Side-chain changes in a minibinder against staphylococcal accessory regulator U

The target was staphylococcal accessory regulator U, taken as this sequence: MQIRIGRFISILYRKNQIFLSSVLKPLGLSASEYPILLVLYDDDGLTQEDLTSRLHLDKSAVARAIHSLEEKGFIHKEKDAADQRCNRISLMPPSLEVRPCIMEALDQWNEILMSGMNAEERDAAYQVLIRMTDNVKRR

The starting design was a minibinder of 68 residues: MTRKERMRARVKDRFSKKLTKLFRKFRRLIRNASGPESREQWKQEFFEAAYKLWKKEQAALQAVADSN

This is the structural model for those sequences.
């Protein structure tokens, strides 16, 4: 029997976007912006190219989100003296202030997804999703 | 480009230059810190200074928005 999971991925993505937008909007952030902040929370001062590479997102979408974050004061963009197209991206205080709220929202979403699952089921879900992610990153 | 858009751009450029100088200063201080306690103290001073600059920028941008 062939199993098709694409419909479920679409539902999960849309519901995740709705949930995160409801939590992030009062903080002045969109669901398209927070992944950039998550990467910078772990490794601040990355170039725009590094961020694009790590996020596996469309280059223009990352550029738009960086511009929006800069306009809102969440990040600081600094040009590289050797190459004006190379920008270093650093967190501003508003990004640090909202970090706990973002992390709490991600934890809440994780509990929604895994409601009613025991420890074995949760681990299996993580391992399967990691494998699926790795399979598509190679393409 | 409108007058308010030009005014906003000038404010952002002014503060961007100030912020770049601030980041470069504190990166050097934190990199050269003599130990973990000194490094943490420099990080705290950086956060306070960056926050103060950010507040000043917000006030300046609000003044542009409020101008006739």
């Amino acid at each position: 029997m062939q199993i098709r999971i694409g419909r479920f991925i679409s539902i999960l993505y849309r519901k995740n976007q709705i949930f995160l937008s409801s939590v992030l909007k009062p903080l002045g952030l969109s669901a398209s912006e927070y992944p950039i902040l998550l990467v910078l929370y772990d490794d601040d001062g990355l170039t725009q190219e590094d961020l694009t590479s790590r996020l596996h997102l469309d280059k223009s979408a990352v550029a738009r989100a960086i511009h929006s974050l800069e306009e809102k004061g969440f990040i600081h963009k600094e040009k590289d003296a050797a190459d004006q197209r190379c920008n270093r991206i650093s967190l501003m205080p508003p990004s640090l202030e909202v970090r706990p709220c973002i992390m709490e929202a991600l934890d809440q979403w994780n509990e929604i997804l895994m409601s009613g699952m025991n420890a074995e089921e949760r681990d299996a879900a993580y391992q399967v999703l990691i494998r699926m992610t790795d399979n598509v990153k190679r393409r | 480009m409108t007058r308010k858009e030009r005014m906003r751009a000038r404010v952002k450029d002014r503060f961007s230059k100030k912020l770049t100088k601030l980041f470069r200063k504190f990166r050097r201080l934190i990199r050269n810190a003599s130990g973990p306690e000194s490094r943490e103290q420099w990080k705290q001073e950086f956060f306070e200074a960056a926050y103060k600059l950010w507040k000043k920028e917000q006030a300046a941008l609000q003044a542009v928005a409020d101008s006739n």

The site combined a stretch of target strands, carrying His76, Glu78 and Ser90, with a nonpolar patch running from Met92 in a loop to Pro93, Pro94 and Leu96 in a helix. The binder's first helix laid Leu19, Thr20, Phe23, Arg24 and Arg27 across the strands and Met92, while its Lys12 reached the target's Glu71. Its second helix met the nonpolar patch through Phe47, Ala50, Tyr51 and Trp54.

Every structure and every verdict on binding here came from computation, not experiment. Each candidate was made from the running best, initially the starting design, and was compared with it.

1. The first candidate changed threonine 20 to serine, and the prediction classed it as affinity-reducing. Thr20 had hydrogen-bonded to the target's His76 and rested against Glu78; with serine, the binder could not be placed reliably. Serine keeps the hydroxyl but lacks the methyl group, which may have supplied packing or held the hydroxyl in position.

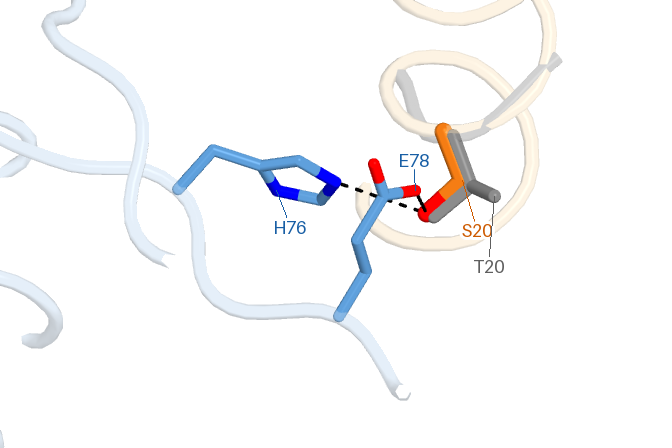
Threonine 20 to serine, with the old side chain in gray, the new one in orange, and the target's His76 and Glu78 in blue. Here and below, any dashes link polar atoms that lie close in one sampled model; some don't hold up in repeat predictions, and the text doesn't count them.

2. Changing lysine 12 to glutamate decreased the binder's predicted affinity for the target. Lys12 had lain against the target's Glu71, forming a salt bridge to its side chain and a hydrogen bond to its backbone. The candidate had no dependable bound arrangement, plausibly because glutamate could donate no such bond and brought a negative charge toward another.

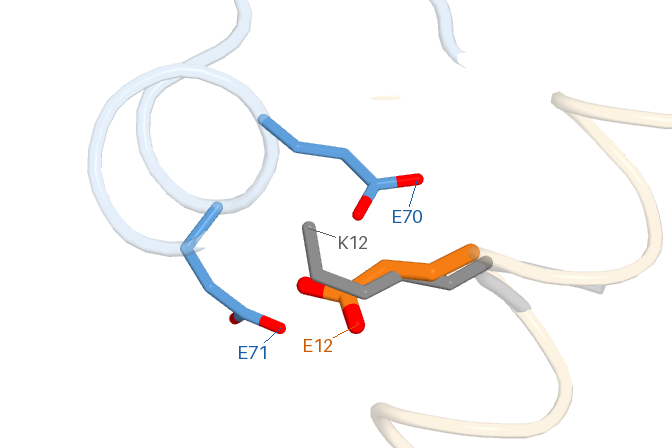
Lysine 12 to glutamate, laid onto the earlier design's pose, beside the target's Glu70 and Glu71.

3. After arginine 27 was changed to tryptophan, computed affinity was reduced. The arginine had made a salt bridge with the target's Glu78 and a hydrogen bond to Ser90. Where the new binder sat was uncertain, but a bulky, neutral ring was probably a poor substitute for a flexible cation at this polar spot.

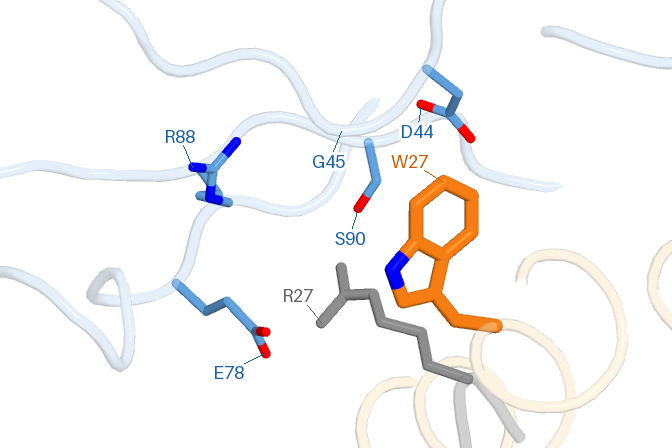
Arginine 27 to tryptophan, near the target's Asp44, Glu78, Arg88 and Ser90.

4. By the model's reckoning, changing leucine 19 to phenylalanine gave a far stronger binder than the running best. Both side chains packed against the target's His76 and Met92, so the broader aromatic ring may simply have fitted them better. Contacts on the second helix also shifted: the binder's Trp54 picked up the target's Pro93, while Phe47, Ala50 and Tyr51 lost their packing against it. Phe19 was carried forward.

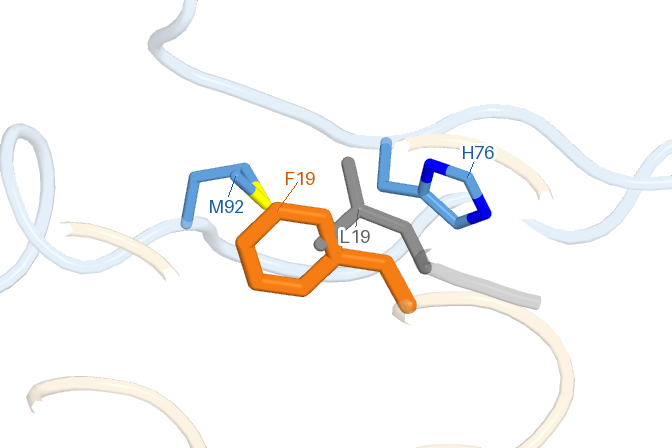
Leucine 19 to phenylalanine, with the target's His76 and Met92.

5. It seemed that changing tyrosine 51 to phenylalanine left predicted affinity about where it was. Tyr51 had only grazed the target's Pro93 and Glu97, whereas phenylalanine settled against Pro93. The hydroxyl apparently mattered little, and the closer contact brought no clear advantage, so the running best kept tyrosine.

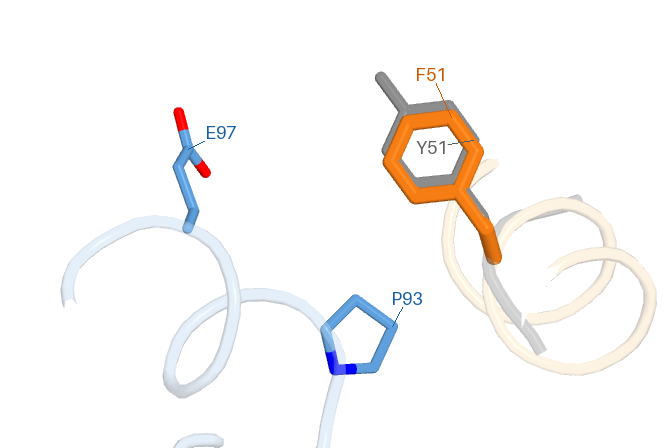
Tyrosine 51 to phenylalanine, with the target's Pro93 and Glu97.

6. Modelled binding deteriorated sharply after phenylalanine 23 was changed to glutamine. The ring had sat in the middle of the site, against the target's His76, Ser90 and Met92, and without it no trustworthy pose emerged. A flexible, polar amide presumably could not replace that broad nonpolar surface.

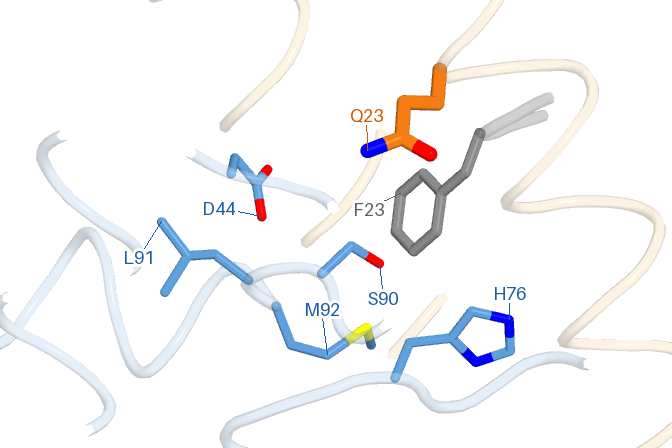
Phenylalanine 23 to glutamine, among target residues including His76, Ser90 and Met92.

7. The change of lysine 12 to asparagine was predicted to be strongly affinity-reducing. In the running best, Lys12 had retained just its hydrogen bond to the backbone of the target's Glu71. Asparagine, shorter and uncharged, left the binder's placement unresolved. Taken with the glutamate result, this suggested that length or positive charge was useful here at this stage.

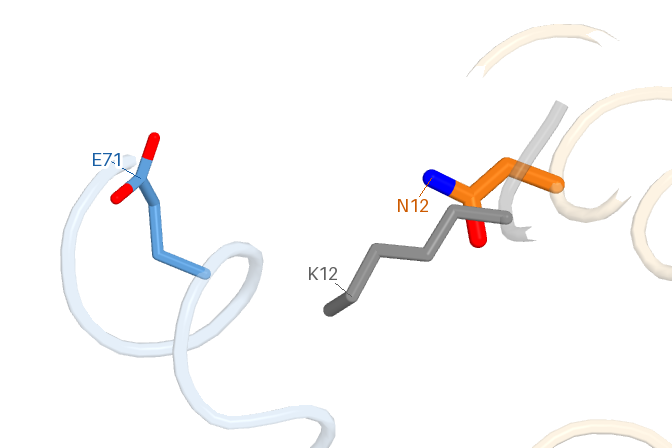
Lysine 12 to asparagine, beside the target's Glu71.

8. Changing phenylalanine 47 to lysine greatly increased the binder's predicted affinity. Phe47 had packed against the target's Leu96, which the lysine merely brushed, and the binder's Lys12 lost its hydrogen bond to the Glu71 backbone. These contacts did not explain the gain. Added positive charge may have suited a site with several acidic residues, although Lys47 showed no salt bridge. This candidate became the running best.

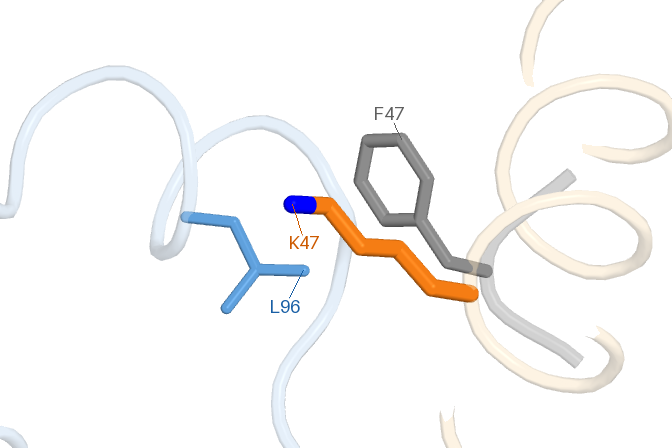
Phenylalanine 47 to lysine, beside the target's Leu96.

9. After arginine 27 was changed to lysine, expected affinity was much reduced. Arginine had paired with the target's Glu78, hydrogen-bonded to Ser90 and lain against Arg88 despite their like charges. Lysine kept only the unfavorable closeness to Arg88, and the binder's Arg24 lost its contact with the target's Ala81. Lys12 regained its bonds to the target's Glu71 without making up the difference. Position 27 appeared to need arginine's flat, branched end as well as its charge.

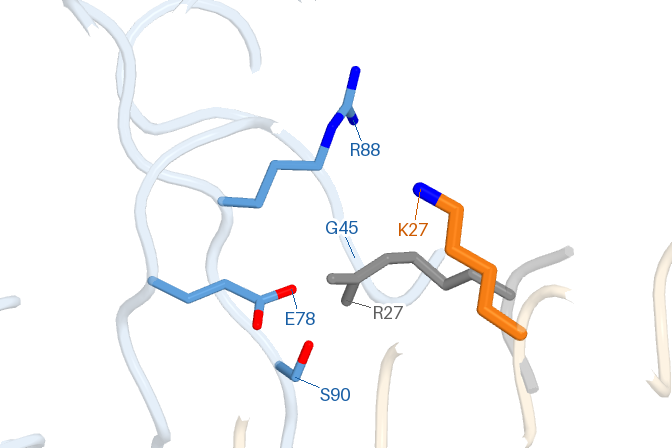
Arginine 27 to lysine, with the target's Gly45, Glu78, Arg88 and Ser90.

10. The model judged the candidate changing arginine 27 to proline a far weaker binder than the running best. The contacts with the target's Glu78, Arg88 and Ser90 all went, and proline made no lasting ones of its own, though the binder's Lys12 recovered its bond to the Glu71 backbone. Lacking a backbone amide hydrogen, proline may also have disturbed the first helix.

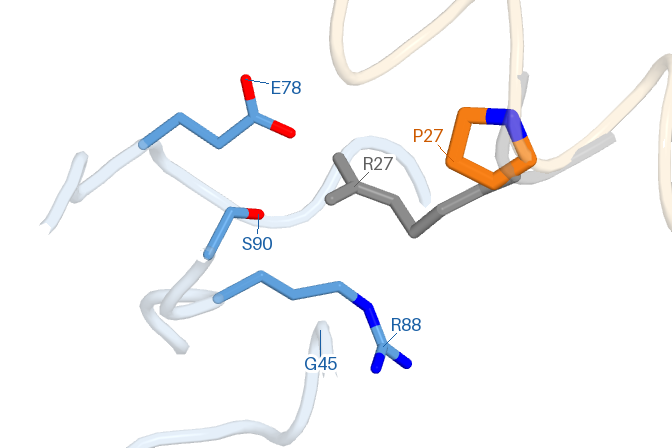
Arginine 27 to proline, with the target's Gly45, Glu78, Arg88 and Ser90.

11. Changing glutamine 58 to methionine appeared to leave computed affinity lower. Neither side chain at this position on the second helix made a persistent contact with the target, so the interface offered no direct explanation. Glutamine stayed.

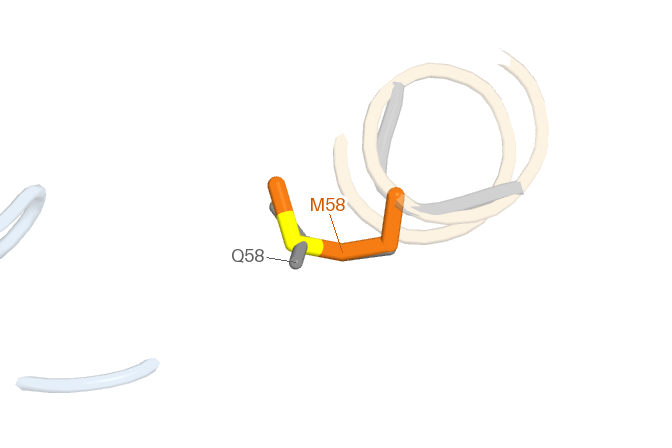
Glutamine 58 to methionine, with no target residue near enough to be drawn.

12. Predicted binding deteriorated greatly after threonine 20 was changed to tyrosine. Threonine had fitted against the target's Glu78 while bonding to His76, and the tyrosine candidate found no convincing position. Its hydroxyl sits at the far end of a large ring, which was probably too bulky for the space and too long to make the same bond.

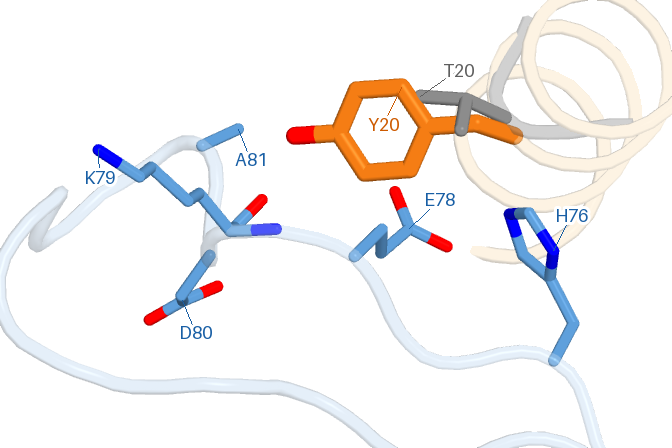
Threonine 20 to tyrosine, laid onto the earlier design's pose, near the target's His76 and Glu78 through Ala81.

13. The change of threonine 20 to aspartate was classed by the prediction as affinity-reducing. Aspartate preserved the hydrogen bond to the target's His76, but where threonine had packed against Glu78, it now put a negative charge close by. The binder's Arg24 also came away from the target's Ala81. Repulsion between the two acids was a likely cost.

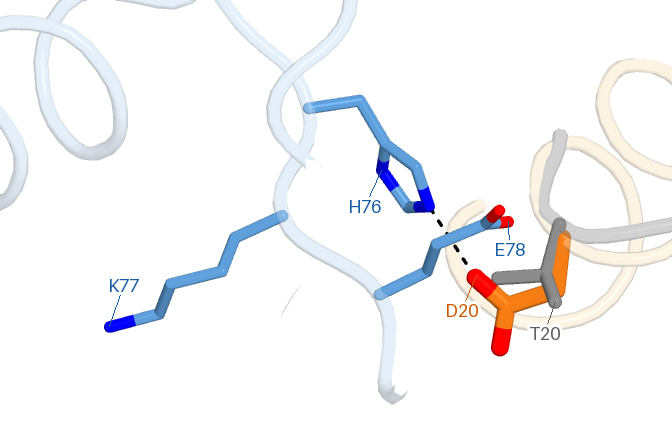
Threonine 20 to aspartate, with the target's His76, Lys77 and Glu78.

14. Changing phenylalanine 19 to methionine sharply decreased modelled affinity. Methionine still touched the target's His76 and Met92, but the binder's Arg24 and Arg27 lost their packing against Ala81 and Arg88 respectively, while Lys12 gained a salt bridge to the target's Glu71. With leucine and methionine both well behind phenylalanine, the rigid ring seemed to offer more than nonpolar character alone.

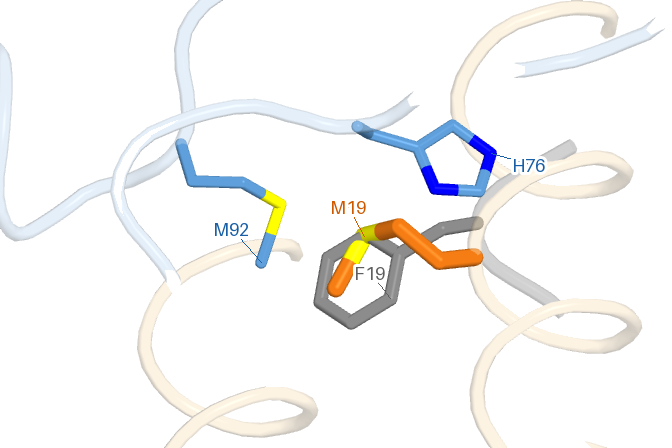
Phenylalanine 19 to methionine, with the target's His76 and Met92.

15. After arginine 24 was changed to tryptophan, predicted affinity was greatly reduced. Arg24 had formed a salt bridge with the target's Glu78, hydrogen-bonded to the Lys79 backbone and rested on Ala81. The binder now adopted a different pose, with tryptophan against the target's Pro93 and Leu96. The arginine's polar contacts had probably helped to align the first helix on the strands.

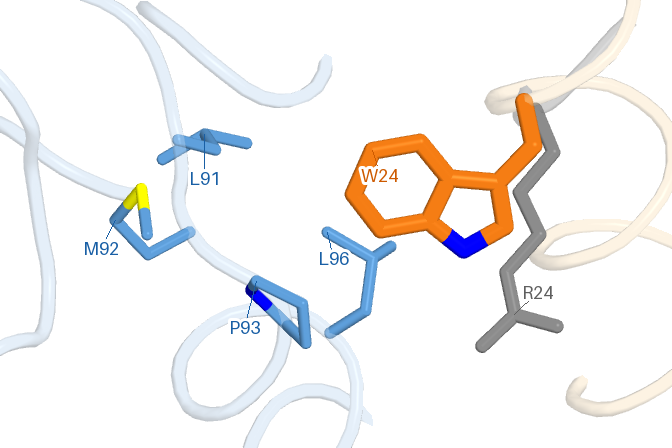
Arginine 24 to tryptophan, with the old binder laid onto the new pose, near the target's Leu91, Met92, Pro93 and Leu96.

16. By the model's estimate, changing threonine 20 to lysine made a far weaker binder than the running best. Threonine's contacts with the target's His76 and Glu78 gave way to an uncertain placement, even though lysine's charge complements Glu78. Across the replacements tried here, the best reading was that threonine's compact, branched shape and its hydroxyl mattered together.

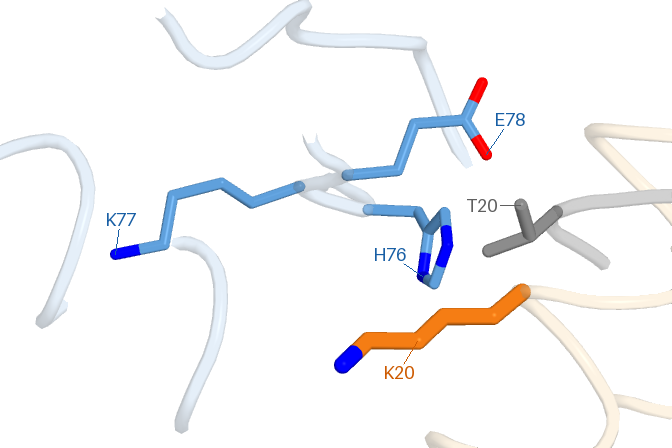
Threonine 20 to lysine, with the target's His76, Lys77 and Glu78.

17. Changing phenylalanine 23 to glutamine, this time with Lys47 present, seemed to leave expected affinity far lower. Once more, removing the ring that covered the target's His76, Ser90 and Met92 left no reliable complex. The gain at position 47 had evidently not made this central packing dispensable.

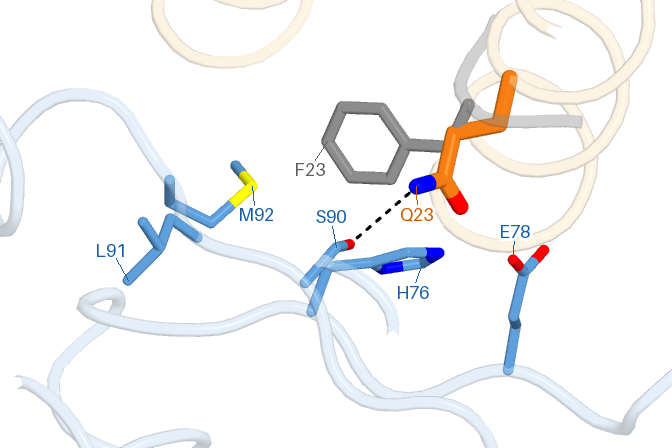
Phenylalanine 23 to glutamine, with the target's His76, Glu78, Ser90, Leu91 and Met92.

18. Predicted binding improved after phenylalanine 46 was changed to lysine. From the second helix, the phenylalanine had made only glancing contact with Asp44, in a loop of the target. Lysine formed a salt bridge with that aspartate, and giving the acid a charged partner in place of a nonpolar ring was the likely benefit. Lys46 was kept.

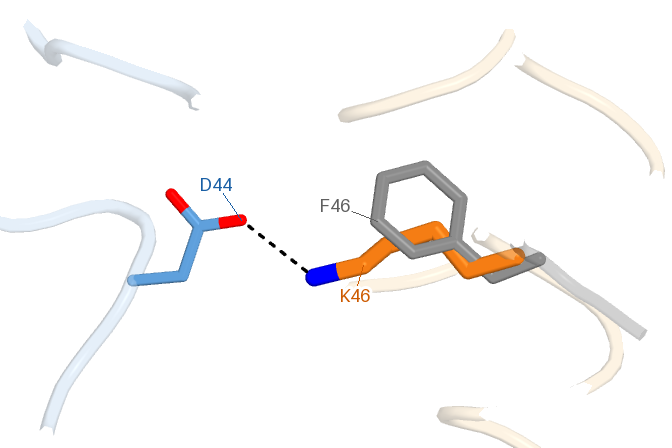
Phenylalanine 46 to lysine, beside the target's Asp44.

Candidate 18 was the best design overall. It combined leucine 19 to phenylalanine, phenylalanine 47 to lysine and phenylalanine 46 to lysine, and it was predicted to bind far better than the start, with a confidently modelled interface.

Its sequence was: MTRKERMRARVKDRFSKKFTKLFRKFRRLIRNASGPESREQWKQEKKEAAYKLWKKEQAALQAVADSN

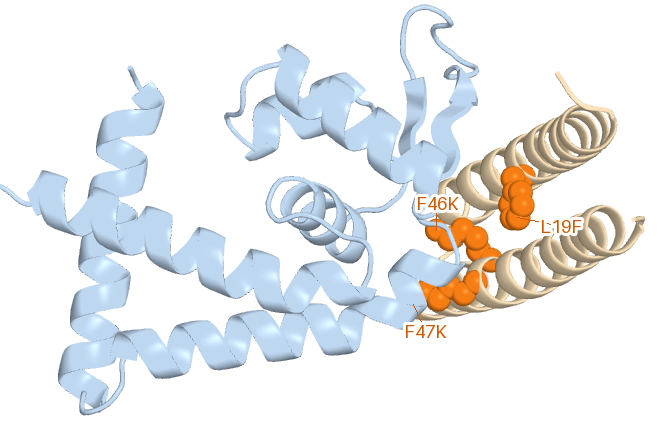
The whole final complex, with the target in pale blue, the binder in pale orange, and the side chains that differ from the start as orange spheres.

For this target, the predictions favored a first helix with phenylalanines at binder positions 19 and 23, covering the target's His76 and Met92. Beside them they favored threonine at 20, bonding to His76, and arginines at 24 and 27, both paired with the target's Glu78. Lysine at 12 fared better than either replacement, although its contacts with the target's Glu71 came and went and were absent from the final interface.

On the second helix, the predictions favored lysine at 46, facing the target's Asp44, and lysine at 47, which packed against Leu96 in the final complex but whose advantage remained unexplained. Position 51 accepted either tyrosine or phenylalanine beside the target's Pro93. The binder's Trp54 lay against Pro93 and Pro94, but it was never varied, so its importance went untested.

The predictions disfavored giving up the rings at 19 and 23, putting a smaller, larger or charged residue at 20, placing tryptophan at 24 or methionine at 58, and replacing Arg27, even with lysine. Along the target's strands, a chemically similar side chain was not enough, and precise shape seemed to matter as well.